# Fitting an antibody Fv to a response regulator domain

The starting design was an antibody Fv modeled against a response regulatory domain-containing protein from Pseudomonadota. All structures and binding effects here were computed, and none was tested experimentally.

Target: MDTTGMPFDVLIVEDNFIIGLDTEMILRDLGVASVRLATDASAALRAIDAQLPDFALIDVDLGNSSGYEVAAILAQRDVPFAFATGYAELQAPPPLLRGARIVGKPYTIDSLRNLLTRAK

Starting Fv: VH: QVQLVQSGAEVKKPGASVKVSCKASGYTSEWHRMHWVRQAPGQGLEWMGETYSFVDHETYNEKFKGKATMTRDTSTSTAYMELSSLRSEDTAVYYCTIRVLEEELKIYWGQGTLVTVSS VL: DIVMTQTPLSLSVTPGQPASISCRSSQSLDGFFNNQLLEWYLQKPGQSPKLLIYKASNRQSGVPDRFSGSGSGTDFTLKISRVEAEDVGVYYCFQRVRRPETFGQGTKLEIK

Folding the sequences together gives this model.
């Protein structure tokens, strides 16, 4: 069976620019053709308005606590996403976001590959 | 149960403006998306744009940019849509509608507000 | 803009008989993320629209099982296995894949 198709366009929402660039490099190594980085919620919303991404990776801690807002918009738009966190669990997510995918930081190519596999 | 109650019908002259309100009640979710849809007499439905309850962000159908302004007042759970520089082509029923995603999708519609533009 | 074309634009159906409404989009509604973001609505006379089907084939809670949706890509169908008097109104397909989100022209269903 088809092993996986990678999403064509992935949005990274991450306020640490260096972490964002490292993440982008991993995603491009996995074969993601278009990777966009947003460093805050406003930039993420503009990116979503410009072009709906195929997948989004959202740092749960965007400094000013805007990660859930971006995720809620993606959920309303039926865009798959995952939260990135330095710890195992989300703290008190809204009901809408309960059960959302989580990937632990620091990322590995394997952890991001497993996350992006369409078969799962 | 969620209810959306819109302001009453309006009759306006060309060049005027109108502001339609949509008051939401009966829901507990802070995480919803409000849409505006118009229906000209005898015509189909047309999506105008959206706002969100949890972020100050709105998106317009390009056709209505400059014509429609969508705002909200979270303290009163009321959304507004203002139409400016009214023309006869703006005569329509205007609906607000809300998509609430919890365990399952729930969609609620206001009763519609007829705006009539005549000279 | 994605154009949604419904056929027929009008249907007259004897109660108890089946009905079928077609919706064709100008672009595929199948996304890379494998969702068909296609919905069907019914607007009964004098009422606001009501959701019947979401994601092409899923019935909304409370919708009778005589309603079914199918299709993928650019071609979608709403079927009513046995039309009842309460089914009269205008049926719309609606795509949520690209902005602006767009409705089909509507299909008026009447009882004959």
């Amino acid at each position: 069976m088809d092993t996986t198709g990678m999403p064509f366009d992935v949005l990274i929402v991450e306020d640490n620019f260096i972490i964002g660039l490292d993440t982008e490099m991993i995603l491009r190594d996995l074969g993601v053709a278009s990777v966009r980085l947003a460093t805050d919620a406003s930039a993420a919303l503009r990116a979503i308005d410009a072009q709906l991404p195929d997948f989004a990776l959202i740092d749960v801690d965007l400094g000013n606590s805007s990660g859930y807002e971006v995720a809620a918009i993606l959920a309303q738009r039926d865009v798959p996403f995952a939260f990135a966190t330095g710890y195992a669990e989300l703290q008190a997510p809204p009901p809408l976001l309960r059960g959302a995918r989580i990937v632990g930081k620091p990322y590995t190519i394997d952890s991001l590959r497993n996350l992006l596999t369409r078969a799962k | 149960q969620v209810q959306l109650v819109q302001s009453g019908a309006e009759v306006k002259k060309p060049g005027a403006s109108v502001k339609v309100s949509c008051k939401a009640s009966g829901y507990t979710s802070e995480w919803h998306r409000m849409h505006w849809v118009r229906q000209a007499p005898g015509q189909g439905l047309e999506w105008m744009g959206e706002t969100y309850s949890f972020v100050d962000h709105e998106t317009y159908n390009e056709k209505f940019k400059g014509k429609a302004t969508m705002t909200r007042d979270t303290s009163t759970s009321t959304a507004y849509m203002e139409l400016s520089s009214l023309r006869s082509e703006d005569t329509a029923v205007y609906y607000c509608t809300i998509r609430v995603l919890e365990e399952e999708l729930k969609i609620y519609w206001g009763q519609g507000t007829l705006v009539t533009v005549s000279s | 803009d994605i154009v949604m074309t419904q056929t027929p634009l009008s249907l007259s159906v004897t109660p108890g008989q089946p009905a079928s409404i077609s919706c064709r989009s100008s672009q595929s509604l199948d996304g890379f993320f494998n969702n068909q973001l296609l919905e069907w609505y019914l607007q009964k006379p004098g009422q606001s629209p009501k959701l019947l089907i979401y994601k092409a084939s899923n019935r909304q809670s409370g919708v009778p099982d005589r309603f079914s949706g199918s299709g993928s890509g650019t071609d979608f169908t709403l079927k009513i296995s046995r039309v009842e008097a309460e089914d009269v109104g205008v049926y719309y397909c609606f795509q949520r894949v690209r902005r602006p989100e767009t409705f089909g022209q509507g299909t008026k269903l009447e009882i004959k």

Numbering runs sequentially along each chain, without an antibody scheme. The heavy chain lay across a helical face of the target, from L45 and D49 to E69, A72, I73 and Q76. The light chain reached the neighboring loops at M6, P7, D54, D78 and P80.

## Mutant 1

The substitutions were heavy-chain R33K, F54N and T59V. R33 in CDR-H1 had hydrogen-bonded to the target's Q76 backbone, close to R77. In CDR-H2, F54 had covered target E69, A72 and I73, and T59 had hydrogen-bonded to D49.

The set was a large predicted loss for binding. No reliable pose emerged, so blame could not be assigned, although a ring and a hydroxyl had both gone while the positive charge stayed.

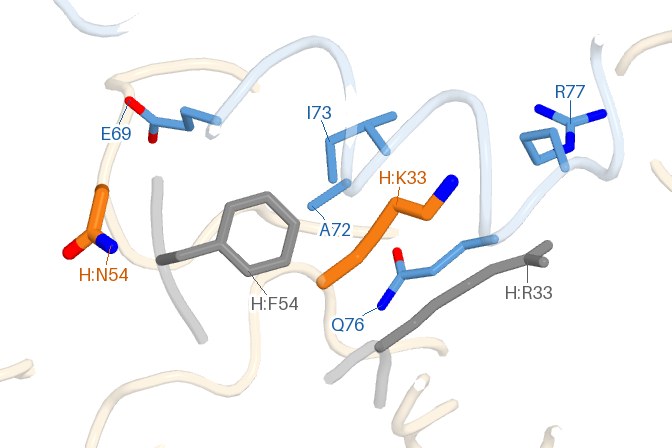
Heavy-chain R33K and F54N near target A72, I73 and Q76, with old side chains gray, new ones orange and target residues blue. In every panel, a dashed line is a polar contact in that particular model; only those that persist from model to model count as bonds in the text.

## Mutant 2

Heavy-chain H57N accompanied light-chain F32V and F33H. H57 in CDR-H2 had touched target L45 and hydrogen-bonded to D49. In CDR-L1, F32 had lain against target M6, P7 and D54, and F33 against P80.

With these swapped in, the Fv ended up a far weaker predicted binder. Its placement was again uncertain, perhaps because both chains gave up packing surface at once.

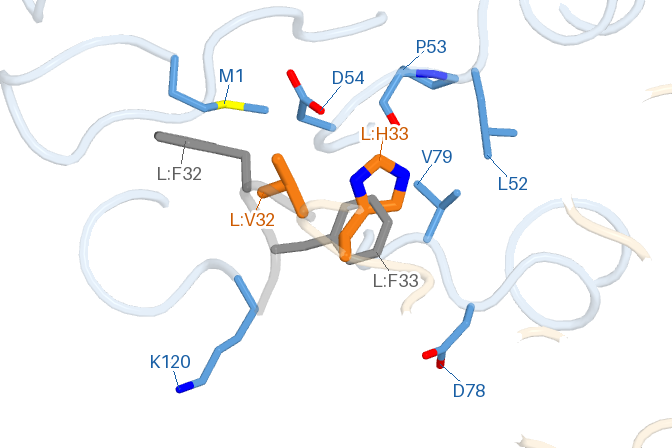
Light-chain F32V and F33H near target D54, D78 and K120.

## Mutant 3

Heavy-chain R33Y replaced the arginine beside target Q76 and R77. Light-chain G31R replaced a CDR-L1 glycine that had no lasting contact.

This mutant gained greatly in predicted affinity and became the incumbent. Y33 rested against target Q76, and R31 hydrogen-bonded to the P53 backbone. Light-chain R96 lost its salt bridge to target D78 but gained a backbone hydrogen bond to R77. Relieving repulsion with R77 and adding a backbone anchor plausibly both helped, but neither substitution was tested alone.

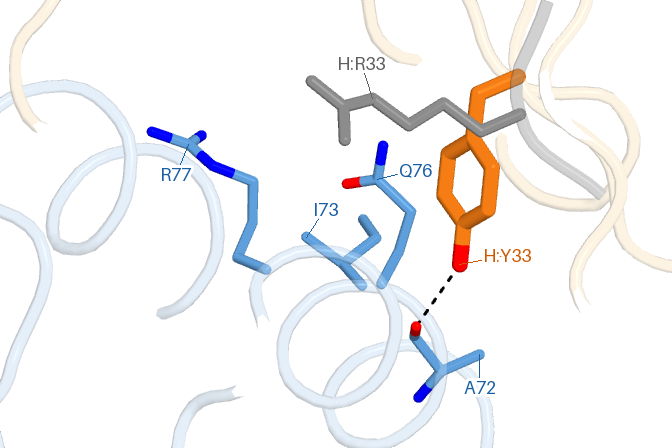
Heavy-chain R33Y with target A72, I73, Q76 and R77.

## Mutant 4

Light-chain N35T and V97F came next. N35 in CDR-L1 had leaned on target D78, while V97 in CDR-L3 had only grazed L52 and R77.

Judged against the incumbent, the pair diminished predicted binding. T35 still met target D78, and F97 merely brushed L52, so the added bulk apparently bought nothing. The contacts did not clearly explain the loss.

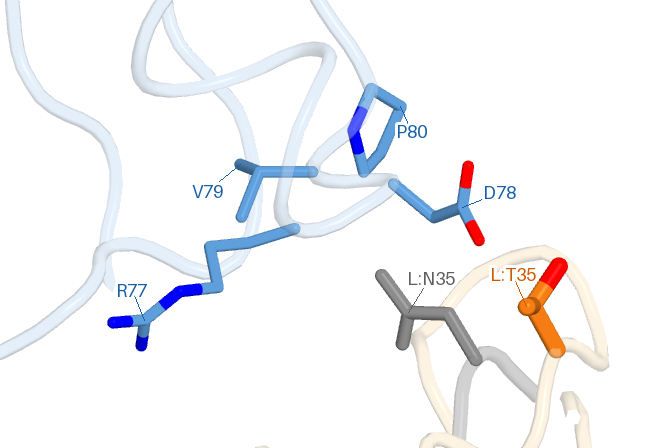
Light-chain N35T with target R77, D78, V79 and P80.

## Mutant 5

Light-chain V97F, at that same lightly touching position, was paired with light-chain R99I. R99 in CDR-L3 had formed a salt bridge with target D49 while sitting near the like-charged R77.

Predicted binding moved in neither direction, and the incumbent stayed. F97 again grazed target L52, and I99 settled against L52 and R77. Heavy-chain E50 picked up a salt bridge to R77, and this, with the relieved repulsion, may have offset the lost bridge to D49.

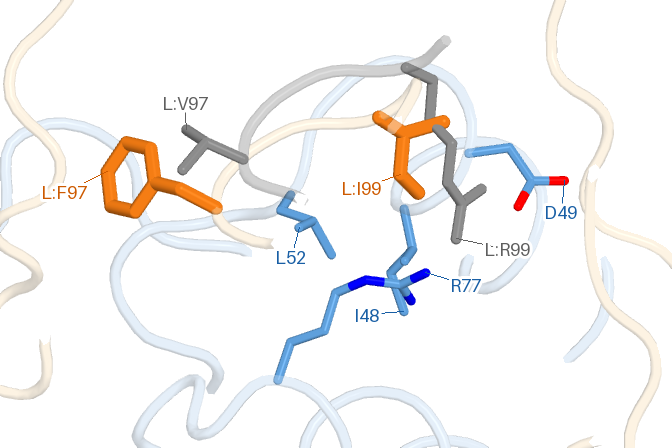
Light-chain R99I and V97F with target D49, L52 and R77.

## Mutant 6

Heavy-chain H57D altered the histidine on target L45 and D49. Heavy-chain R99V shortened a CDR-H3 arginine that had lain against Q76.

The mutant showed sharply reduced binding in the prediction. D57 kept target L45 and formed a salt bridge with R46, but neither it nor heavy-chain T59 now hydrogen-bonded to D49. V99 scarcely reached Q76. A carboxylate so near D49 probably cost more than its bridge returned, though the valine may have contributed.

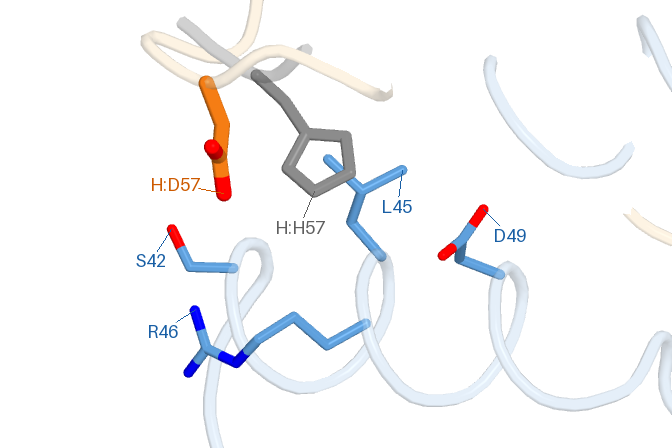
Heavy-chain H57D with target L45, R46 and D49.

## Mutant 7

Heavy-chain Y52H and F54S changed two CDR-H2 aromatics. Y52 had contacted target I73, and F54 had spanned E69, A72 and I73.

Together they were a predicted loss for binding. H52 still reached target I73, whereas S54 only skimmed E69. Uncovering the nonpolar A72 and I73 patch seemed the likelier cause.

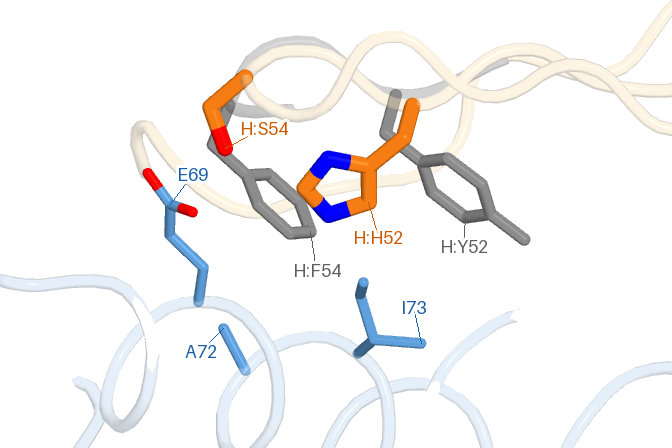
Heavy-chain F54S and Y52H with target E69, A72 and I73.

## Mutant 8

Heavy-chain H57F joined light-chain F33L and R99I. H57 and R99 had made polar contacts with target D49, and F33 in the incumbent touched P7, D54, F55 and P80.

Swapping these in left a weaker predicted binder. F57 lay on target L45 and R46, L33 shifted to A119 and K120, and I99 sat against D49. Replacing polar partners of that aspartate with hydrocarbon was a plausible penalty.

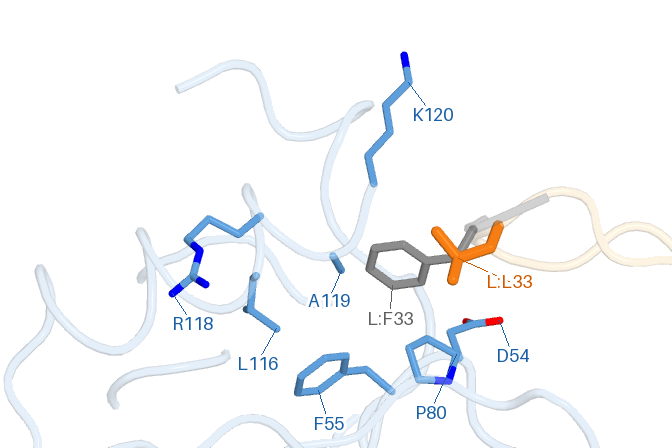
Light-chain F33L near target F55, P80, A119 and K120.

## Mutant 9

The substitutions were heavy-chain W31Y and H57Y with light-chain F33V. W31 in CDR-H1 had covered target E69, A72 and P94. H57 had met L45 and D49, and F33 the patch around P80.

The mutant gained predicted affinity and took over as the incumbent. Y31 contacted target A72, P94 and L96. Y57 stretched along L45, R46 and D49 while keeping the D49 hydrogen bond. V33 retained only P80, and neighboring light-chain F32 reached A119 and K120. A tyrosine offering both ring and hydroxyl at 57 was an appealing explanation, but the credit belonged to the set.

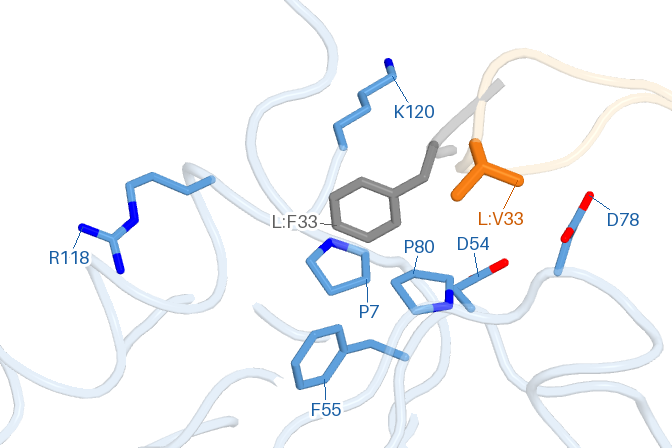
Light-chain F33V near target P7, D54, P80 and K120.

## Mutant 10

Heavy-chain Y57F removed the hydroxyl from the ring that hydrogen-bonded to target D49. Light-chain V33L enlarged the residue on P80.

Measured against the incumbent's modeled binding, the pair was weaker. F57 preserved the packing but lost the hydrogen bond, while L33 added target A119 and K120. This suggested that the hydroxyl mattered, although F57 and L33 had also appeared together in mutant 8 and were never separated.

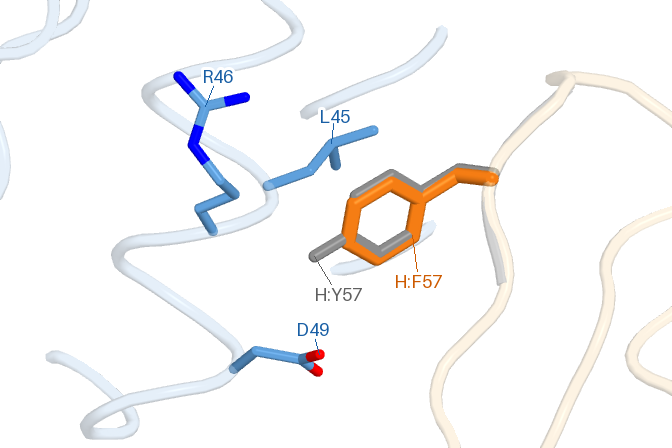
Heavy-chain Y57F with target L45, R46 and D49.

## Mutant 11

Heavy-chain R99A and light-chain E101D trimmed two peripheral residues. R99 now only grazed target Q76, and E101 in CDR-L3 just reached R77.

The predicted direction for binding was downward. Neither replacement held a steady contact. Heavy-chain E50 and light-chain R96 lost hydrogen bonds to target Q76, and heavy-chain Y33 lost one to the A72 backbone. The longer side chains may have been supporting their neighbors.

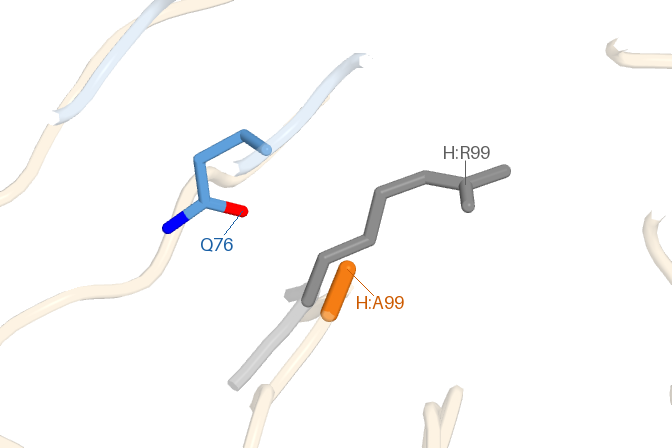
Heavy-chain R99A beside target Q76.

## Mutant 12

Heavy-chain F54N replaced the ring over target E69, A72 and I73, and light-chain R99I replaced the salt-bridge partner of D49.

This mutant showed reduced predicted binding. N54 hydrogen-bonded to target E69 but left A72 and I73, while I99 lay against D49. Since R99I had been tolerated in mutant 5, albeit in another background, suspicion fell mainly on the missing ring.

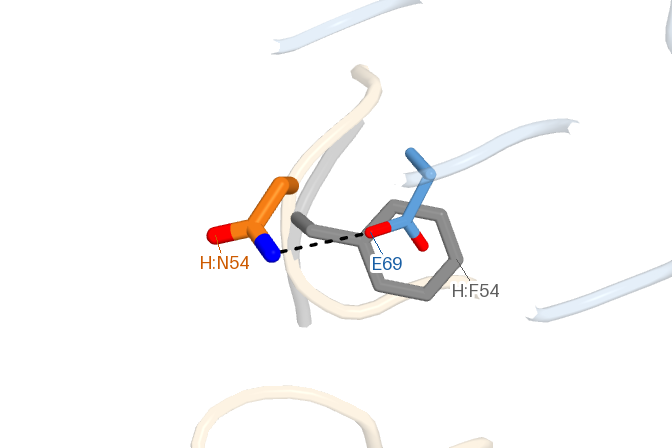
Heavy-chain F54N beside target E69, with the old binder laid onto the new pose.

## Mutant 13

Heavy-chain Y33A and V55I came with light-chain R99P. Y33 had packed against target A72 and Q76 and hydrogen-bonded to the A72 backbone. V55 in CDR-H2 had touched L45 and E69, and R99 had paired with D49.

The combination was a predicted loss for binding. A33 hardly met target Q76, I55 kept only E69, and P99 brushed D49 and R77. Surrounding hydrogen bonds to Q76 also disappeared, suggesting a loosened interface center.

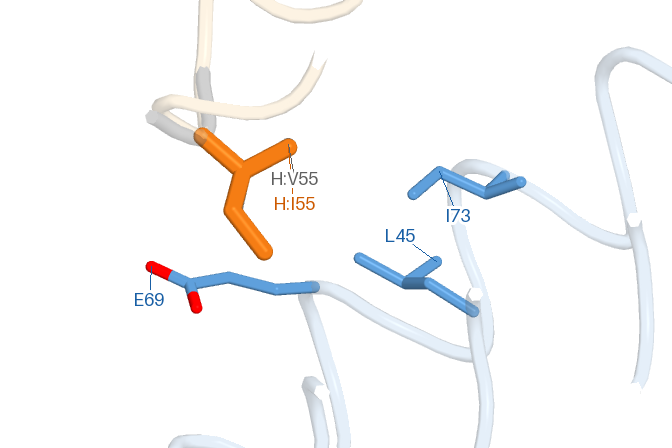
Heavy-chain V55I with target L45, E69 and I73.

## Mutant 14

Heavy-chain Y57W and T59E changed two residues that hydrogen-bonded to target D49. Light-chain R31L replaced the arginine that now bonded to the backbone of R77 and D78.

With these in place, the Fv became a much weaker predicted binder. No trustworthy pose remained to inspect. An acid beside target D49, a bulkier ring and the loss of the arginine's hydrogen bonds were all possible causes.

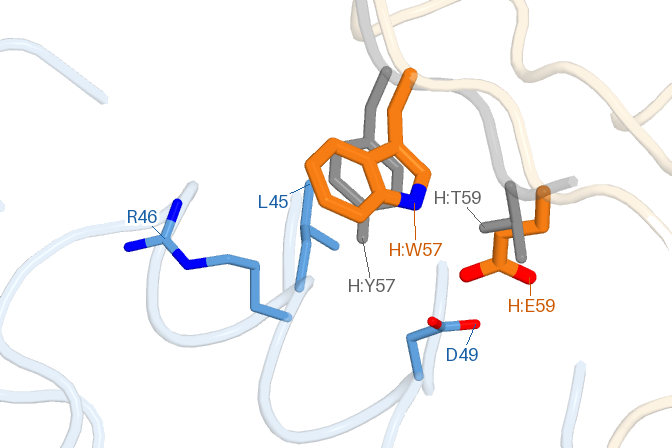
Heavy-chain Y57W and T59E with target L45, R46 and D49.

## Mutant 15

Heavy-chain Y33A and F54G removed the rings on target A72, Q76, E69 and I73, and light-chain R99P removed the arginine paired with D49.

The mutant lost a great deal of predicted affinity. A33 and G54 only skimmed target Q76 and E69, respectively, and P99 rested on D49. It differed from mutant 13 only at heavy-chain 54 and 55, so the steeper fall again implicated the loss of F54.

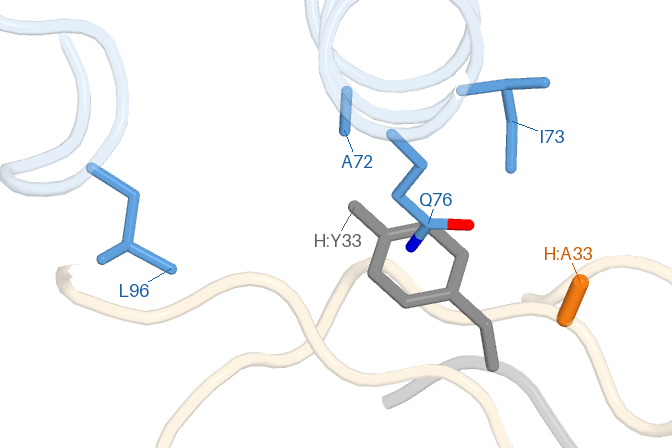
Heavy-chain Y33A with target A72, I73, Q76 and L96.

## What the target wants

The best design was mutant 9, carrying heavy-chain W31Y, R33Y and H57Y and light-chain G31R and F33V. Its interface was confidently modeled, and its predicted binding far exceeded that of the starting Fv.

Final Fv: VH: QVQLVQSGAEVKKPGASVKVSCKASGYTSEYHYMHWVRQAPGQGLEWMGETYSFVDYETYNEKFKGKATMTRDTSTSTAYMELSSLRSEDTAVYYCTIRVLEEELKIYWGQGTLVTVSS VL: DIVMTQTPLSLSVTPGQPASISCRSSQSLDRFVNNQLLEWYLQKPGQSPKLLIYKASNRQSGVPDRFSGSGSGTDFTLKISRVEAEDVGVYYCFQRVRRPETFGQGTKLEIK

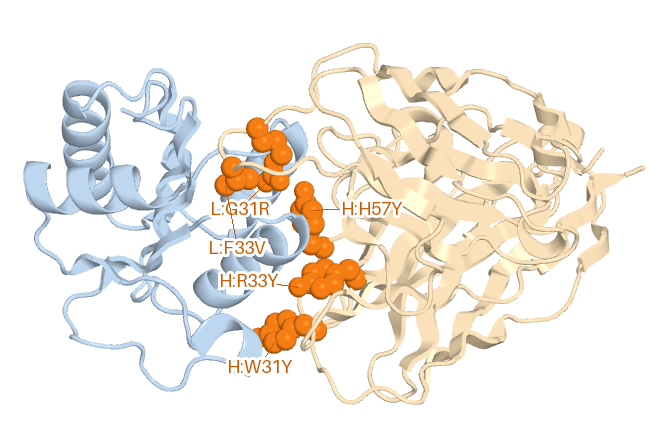
The final complex, with the target pale blue, the binder pale orange and side chains that differ from the start as orange spheres.

The predictions favored aromatic cover for the target's helical face: heavy-chain Y31 by P94 and L96, Y33 on A72 and Q76, and Y52 and F54 over I73. At target D49 they favored hydrogen-bond donors, with heavy-chain Y57 and T59 supplying hydroxyls. Light-chain R99 added a salt bridge there, though one mutant did without it at no net cost.

Around target Q76, R77 and D78, the preferred design used a polar network of heavy-chain E50 and light-chain R31, K55 and R96. At the loop edge, light-chain F32 provided broad packing, and a valine at 33 sufficed for target P80.

With the caveat that substitutions always came in groups, the predictions argued against small or polar replacements for heavy-chain F54, acids beside target D49, a positive charge at heavy-chain 33, and shortening heavy-chain R99, however slight its direct contact looked.